# Designing a Minibinder for LptE

A face built from β-strands poses an awkward chemical problem: nonpolar side chains lie among polar and charged ones, and a binder must cover the former without stranding the latter away from water. Here a 63-residue helical minibinder meets such a face on LptE, the LPS assembly lipoprotein of Azospirillum.

Target sequence: MYGNLGANSIGTAELQQVEIGGIKDRYGQKLRNLLIDRFYADGRPAAPRYRLETVLTASEQKLSLQKDATATRAQLVVNAPYQLIDAATGAILFQANARSYISYNVLEQQYGALVTVENAYDRAILEISNEITTRVAAQLGRKL

Starting binder sequence: SLSYAERRRRAARLVNMLAFMMRQGVPEAGLREYLRYAREDDEAAYRRALPMFREYIRRRRAQ

A model of the two together, with the target as the first chain:
Amino acid sequence: MYGNLGANSIGTAELQQVEIGGIKDRYGQKLRNLLIDRFYADGRPAAPRYRLETVLTASEQKLSLQKDATATRAQLVVNAPYQLIDAATGAILFQANARSYISYNVLEQQYGALVTVENAYDRAILEISNEITTRVAAQLGRKL
Amino acid sequence: SLSYAERRRRAARLVNMLAFMMRQGVPEAGLREYLRYAREDDEAAYRRALPMFREYIRRRRAQ
């Protein structure tokens, strides 16, 4: 059913020509796995014409405090700078920084509950993976 | 040889990413962590990138 990848899979064949570089850390490995799933959704990786280098960085920021300075809400800020590289020449074809901001309620974690830092990371990484996939597909489609 | 050319390409990738991270305002802690992983992967490439990092940090501390 390869031919059914029509208008909804912009640049799908070109995505298979991208070697996805390693991304350090546990959440970096999760991001890389999501990118693999997206880039190779409809087939096996081809011999690479491109390489994608990505770095994942994250920080947590307090958003709201009670009178005793206890945080009530926090924000996870995740950045993933990335570069699409010509595999033969090493030239940077384009580069950008994918960002995600996830807010969560610190006090509700006390109930075993509702949003954790781990959940916030997973959501951020999903958003980042979609952003990178979309932009790389668009860039490779234009260069054709 | 072919191995030399591959090492040069890998070193260039490290330097290019580090420079981009600096331009994006990645905090010093993030830059140091990236360099730590780079050293583990390819010490020669790390050594090539280190002067640029040291100069960047020196300029920021002088400000």

Both the structures and the effects judged at their interfaces are computed, not measured. Every mutation is in the binder, and each mutant is built on and compared with the template, the best design so far.

## The helices and their connecting loop

Q: What does N16A+Q24S do in helix 1?

A: It is predicted to destabilize the complex, so the template stays. Asn16 hydrogen-bonds to target Gln83 and rests on target Ile92, whereas alanine only grazes them. Ser24 keeps glutamine's contact with target Asn97 and adds a backbone hydrogen bond to target Arg99. Neither mutation can be blamed separately.

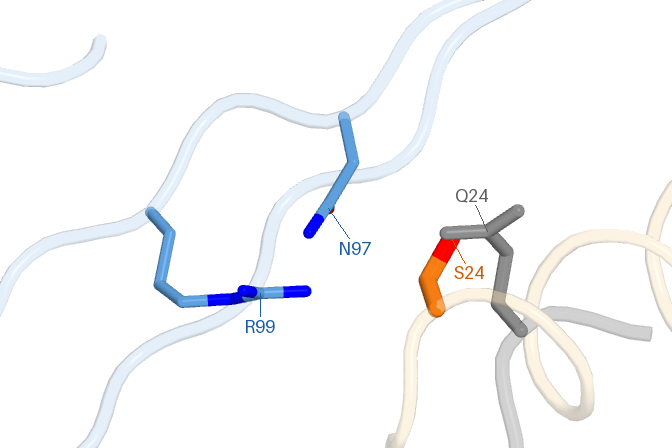
Q24S beside target Asn97 and Arg99, with the old side chain gray, the new one orange and target residues blue. Dashes in these pictures mark polar contacts in a single prediction; only those that persist from model to model count as bonds in the text.

Q: How does Y4P+Y37W+E43L, with a mutation in each helix, fare?

A: This mutant is predicted to stabilize the complex and becomes the template. Tyr37 lies against target Lys24, and the larger tryptophan also reaches target Asp25. Binder Val26 gains contact with target Asn79. Positions 4 and 43 have no lasting target contact before or after, which makes the broader ring a plausible but unproven cause.

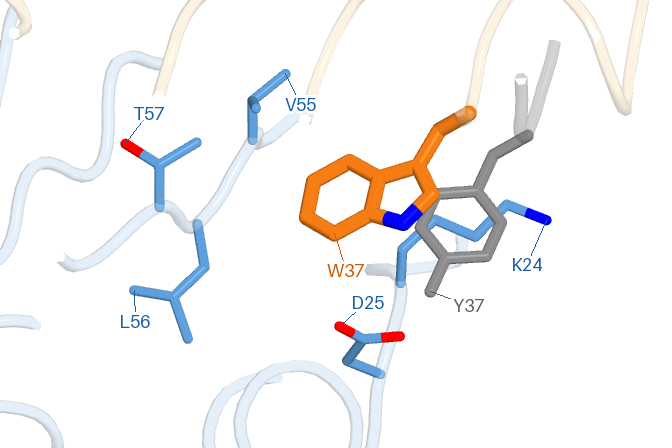
Y37W with target Lys24, Asp25, Val55, Leu56 and Thr57.

Q: What follows from R9Y+F20H+D41Y?

A: Strong destabilization is predicted, with no reliable binding arrangement. In the template, Phe20 covers target Pro81, Gln95 and Ala96, Asp41 forms a salt bridge with target Lys24, and Arg9 brushes a target loop. A more polar ring at 20 or the lost charge at 41 could each be costly.

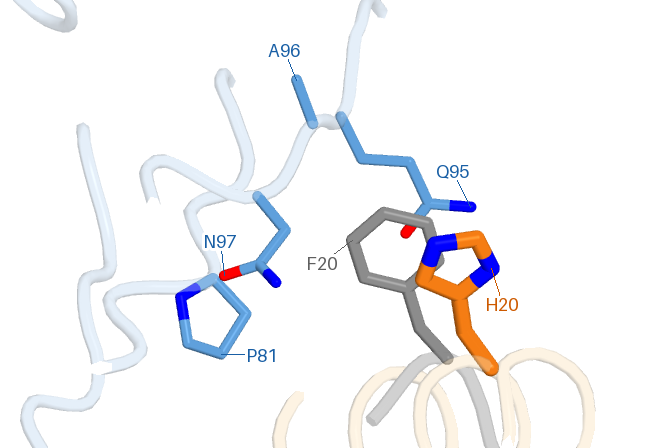
F20H laid onto the earlier pose, with target Pro81, Gln95, Ala96 and Asn97.

Q: What about V26N, in the loop after helix 1?

A: This mutation alone is predicted to destabilize the complex greatly. Val26 sits against target Asn79, but the mutant cannot be placed with confidence. Asparagine is similar in size but polar, so it may be harder to bury or may reshape the loop.

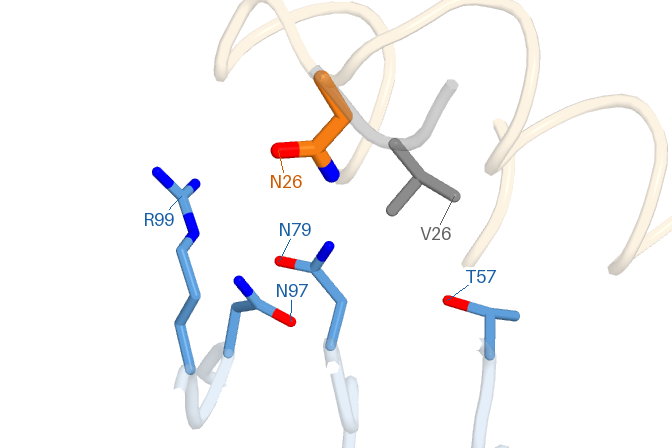
V26N with target Thr57, Asn79, Asn97 and Arg99.

Q: What does N16A do by itself?

A: It is predicted to stabilize the complex and is carried forward. Asn16's hydrogen bond to target Gln83 and packing against target Ile92 give way to glancing contacts, which do not explain the gain. Alanine's preference for helices may help. The result casts suspicion on Q24S in the earlier pair, although the template has since changed.

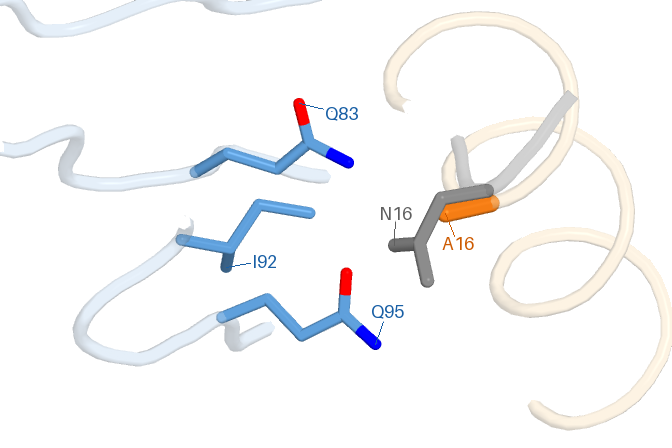
N16A with target Gln83, Ile92 and Gln95.

## Along the helical faces

Q: How does helix 2 respond to Y34P?

A: The prediction is a much less stable complex, with no dependable placement. Tyr34 leans on target Val55. Proline removes that ring and lacks the backbone NH that a helix uses for hydrogen bonding, so both packing and fold may suffer.

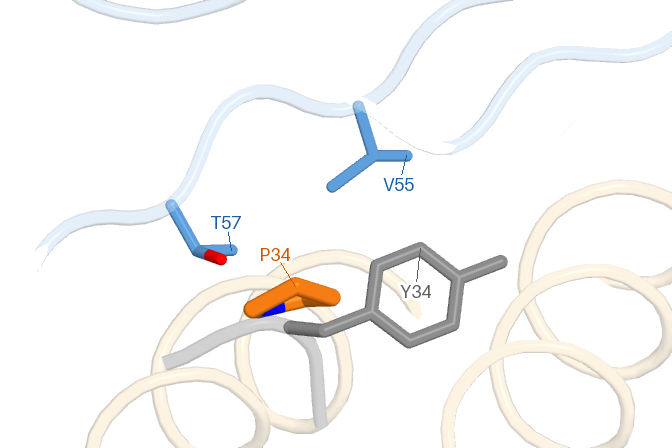
Y34P with target Val55 and Thr57.

Q: What is the effect of R9N+A16S+E33I?

A: Together they are predicted to destabilize the complex. Arg9 hydrogen-bonds to the backbone of target Thr89, while the shorter asparagine makes no lasting contact. Ser16, like alanine, only skims the target. Ile33 removes a negative charge near target Asp25, but any relief seems outweighed. Binder Arg13 also loses its backbone hydrogen bond to target Gln83.

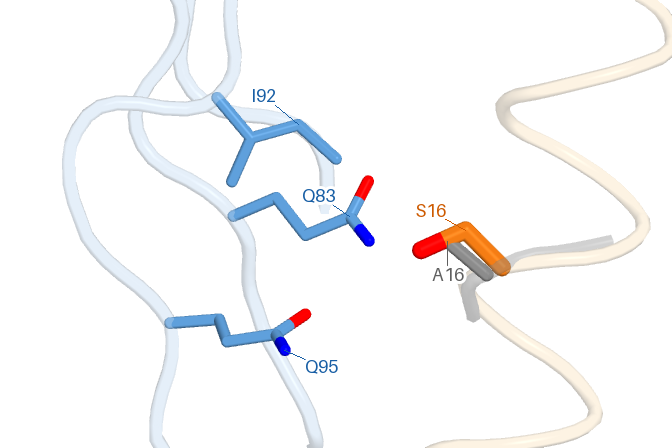
A16S with target Gln83, Ile92 and Gln95.

Q: And M17I+E33M+D41E?

A: Severe destabilization is predicted, leaving the binder's position uncertain. Met17 spreads across target Val55, Pro81, Tyr82 and Gln83, a fit that stiff, β-branched isoleucine may not match. Glu41 lengthens the side chain that pairs with target Lys24, and Met33 removes a charge, so the cause is not isolated.

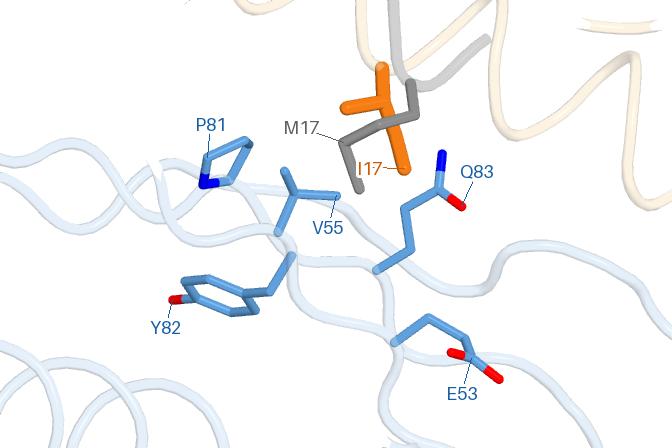
M17I with target Glu53, Val55, Pro81, Tyr82 and Gln83.

Q: What happens with R13L in helix 1?

A: It is predicted to destabilize the complex sharply, and no convincing arrangement emerges. Arg13 lies along target Ile85 and Ile92, with hydrogen bonds to target Gln83 and the backbone of target Gly90. Leucine offers nonpolar surface, but arginine's reach and polar tip are probably needed too.

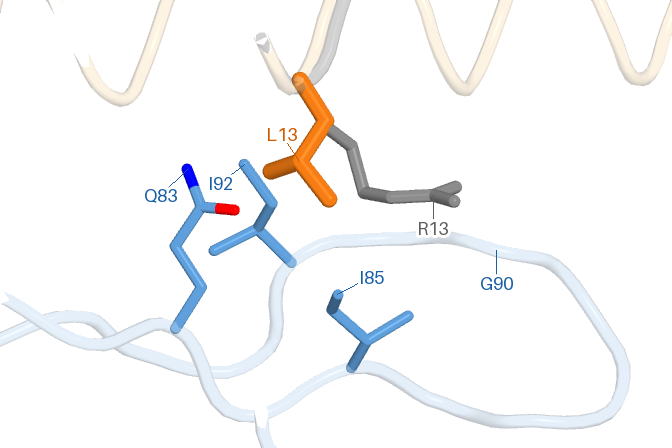
R13L laid onto the earlier pose, with target Gln83, Ile85, Gly90 and Ile92.

Q: What does A38V+I57R do in helices 2 and 3?

A: The pair is predicted to stabilize the complex and joins the template. Neither position holds a target contact before or after, so contacts offer no explanation. An effect on the binder's own packing or charge is possible.

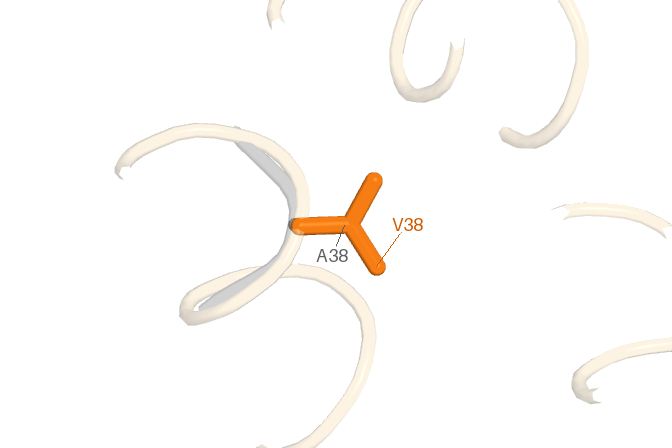
A38V, with no target residue near enough to draw.

## Around the strands and neighboring loops

Q: How does A16L compare with the template?

A: Predicted stability is about the same, and Ala16 stays. Leucine settles against target Ile92, which alanine only grazes, but the added contact brings no evident benefit.

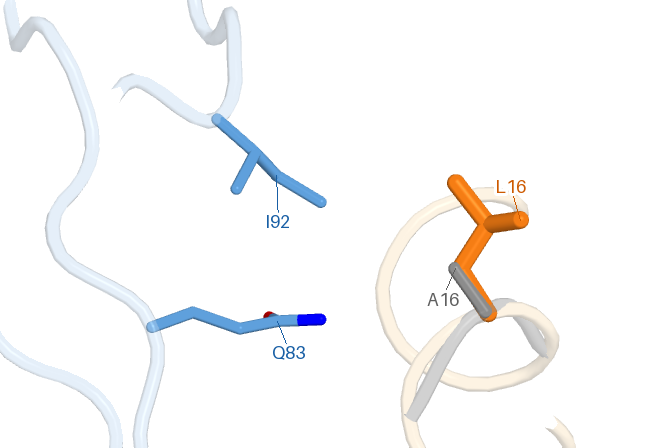
A16L with target Gln83 and Ile92.

Q: What if A16N restores the original residue?

A: The complex is predicted to be about as stable, so the template stands. Asn16 hydrogen-bonds to target Gln83 and Gln95 and meets target Ile92. Those bonds may only repay the cost of shedding water. Alanine's earlier advantage apparently depends on the surrounding design.

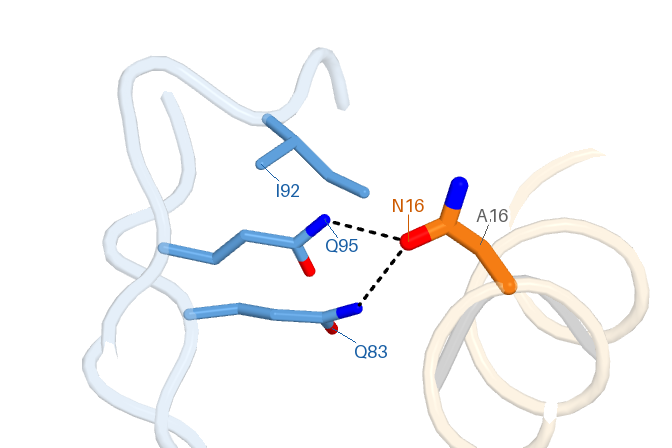
A16N with target Gln83, Ile92 and Gln95.

Q: What comes of Q24E+G30S?

A: It is predicted to leave stability essentially unchanged and is not kept. Glu24 retains glutamine's contacts and adds a salt bridge to target Arg99, while Ser30 meets target Thr57 more fully than glycine. Binder Met21 loses contact with target Val55, so gains and losses may cancel.

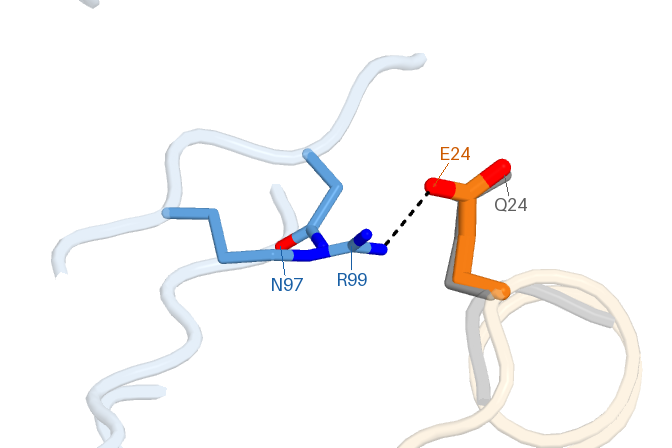
Q24E with target Asn97 and Arg99.

Q: How does F20V+D41S fare?

A: This pair is predicted to destabilize the complex. Val20 still touches target Gln95 and Ala96 but loses the ring's contacts with target Pro81 and Asn97. Ser41 reduces the salt bridge with target Lys24 to a hydrogen bond. Binder Arg9 and Arg13 also lose their bonds to the target loop backbone. Any of these losses could contribute.

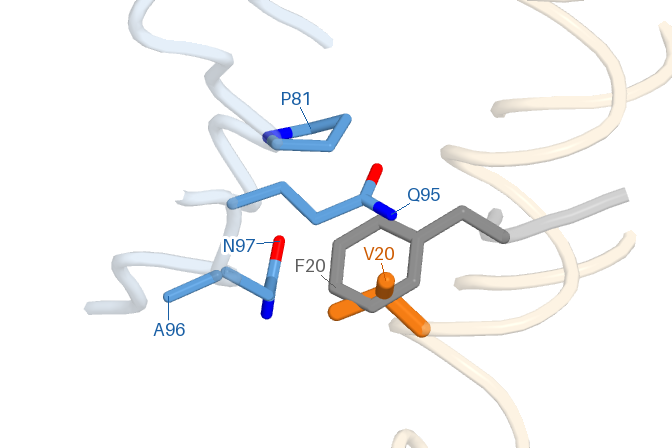
F20V with target Pro81, Gln95, Ala96 and Asn97.

Q: What does R9L change?

A: Predicted stability hardly moves, and Arg9 is retained. Leucine gives up the hydrogen bond to the backbone of target Thr89 and merely brushes that loop, suggesting that the bond contributes little.

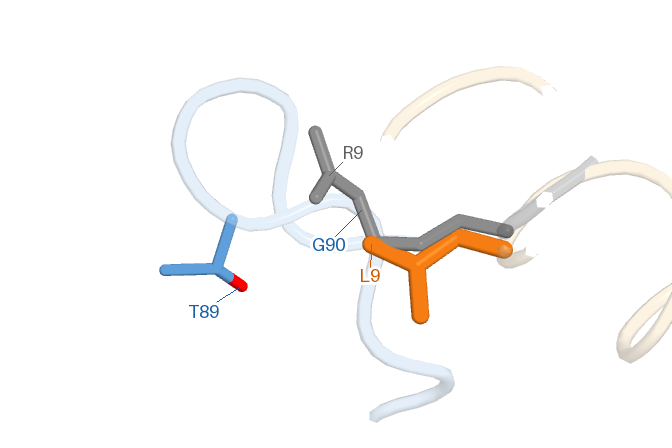
R9L with target Thr89 and Gly90.

Q: What is the result of R23K+G30A?

A: The mutant is predicted to destabilize the complex greatly. Lys23 loses arginine's faint contact with target Gln95, while Ala30 rests on target Thr57, which glycine only skims. These small changes do not explain so large an effect. Serine at 30 is tolerated alongside Q24E, which argues against simple crowding.

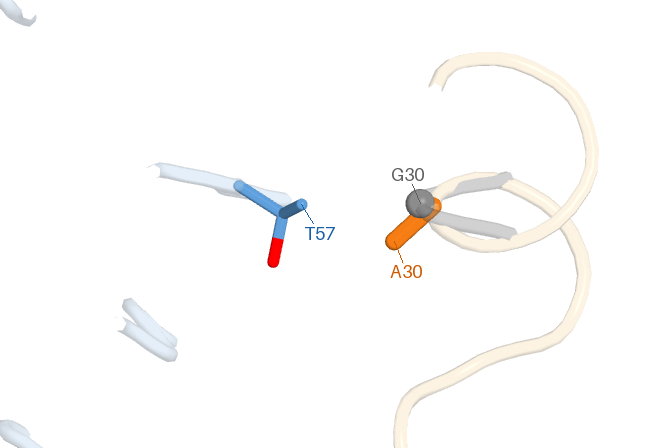
G30A with target Thr57.

## The whole interface

The best design carries Y4P+N16A+Y37W+A38V+E43L+I57R and is predicted to form a far more stable complex than the starting binder.

Final binder sequence: SLSPAERRRRAARLVAMLAFMMRQGVPEAGLREYLRWVREDDLAAYRRALPMFREYRRRRRAQ

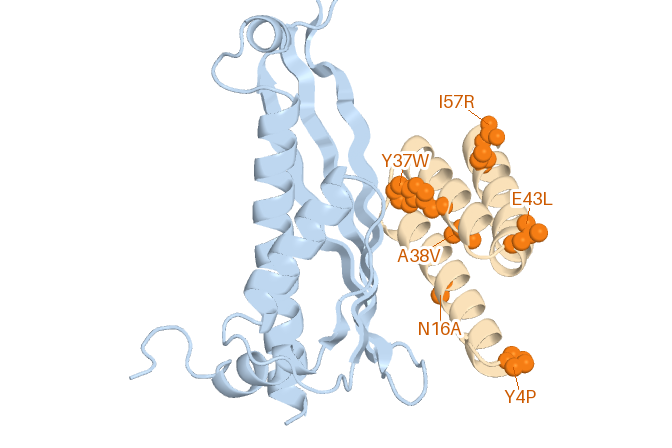
The final complex, with the target pale blue, the binder pale orange and side chains that differ from the start as orange spheres.

The predictions favor nonpolar cover for the target's strands around Val55 and Pro81, supplied by binder Met17, Phe20, Met21, Tyr34 and Trp37. Around that patch, they favor binder Arg13 reaching the target's Gly90 loop, binder Val26 against target Asn79, and probably binder Asp41 paired with target Lys24. Single mutations support Arg13, Val26 and Tyr34. The cases for Met17, Phe20, Trp37 and Asp41 rest on combined mutations, and Met21 is untested.

Binder position 16 accepts alanine, leucine or asparagine, and position 9 accepts leucine, so an extra hydrogen bond there need not improve predicted stability. The predictions disfavor leucine at 13, asparagine at 26, proline at 34 and the R23K+G30A pair. More tentatively, they argue against a branched side chain at 17, a smaller or more polar one at 20, and loss of the negative charge at 41.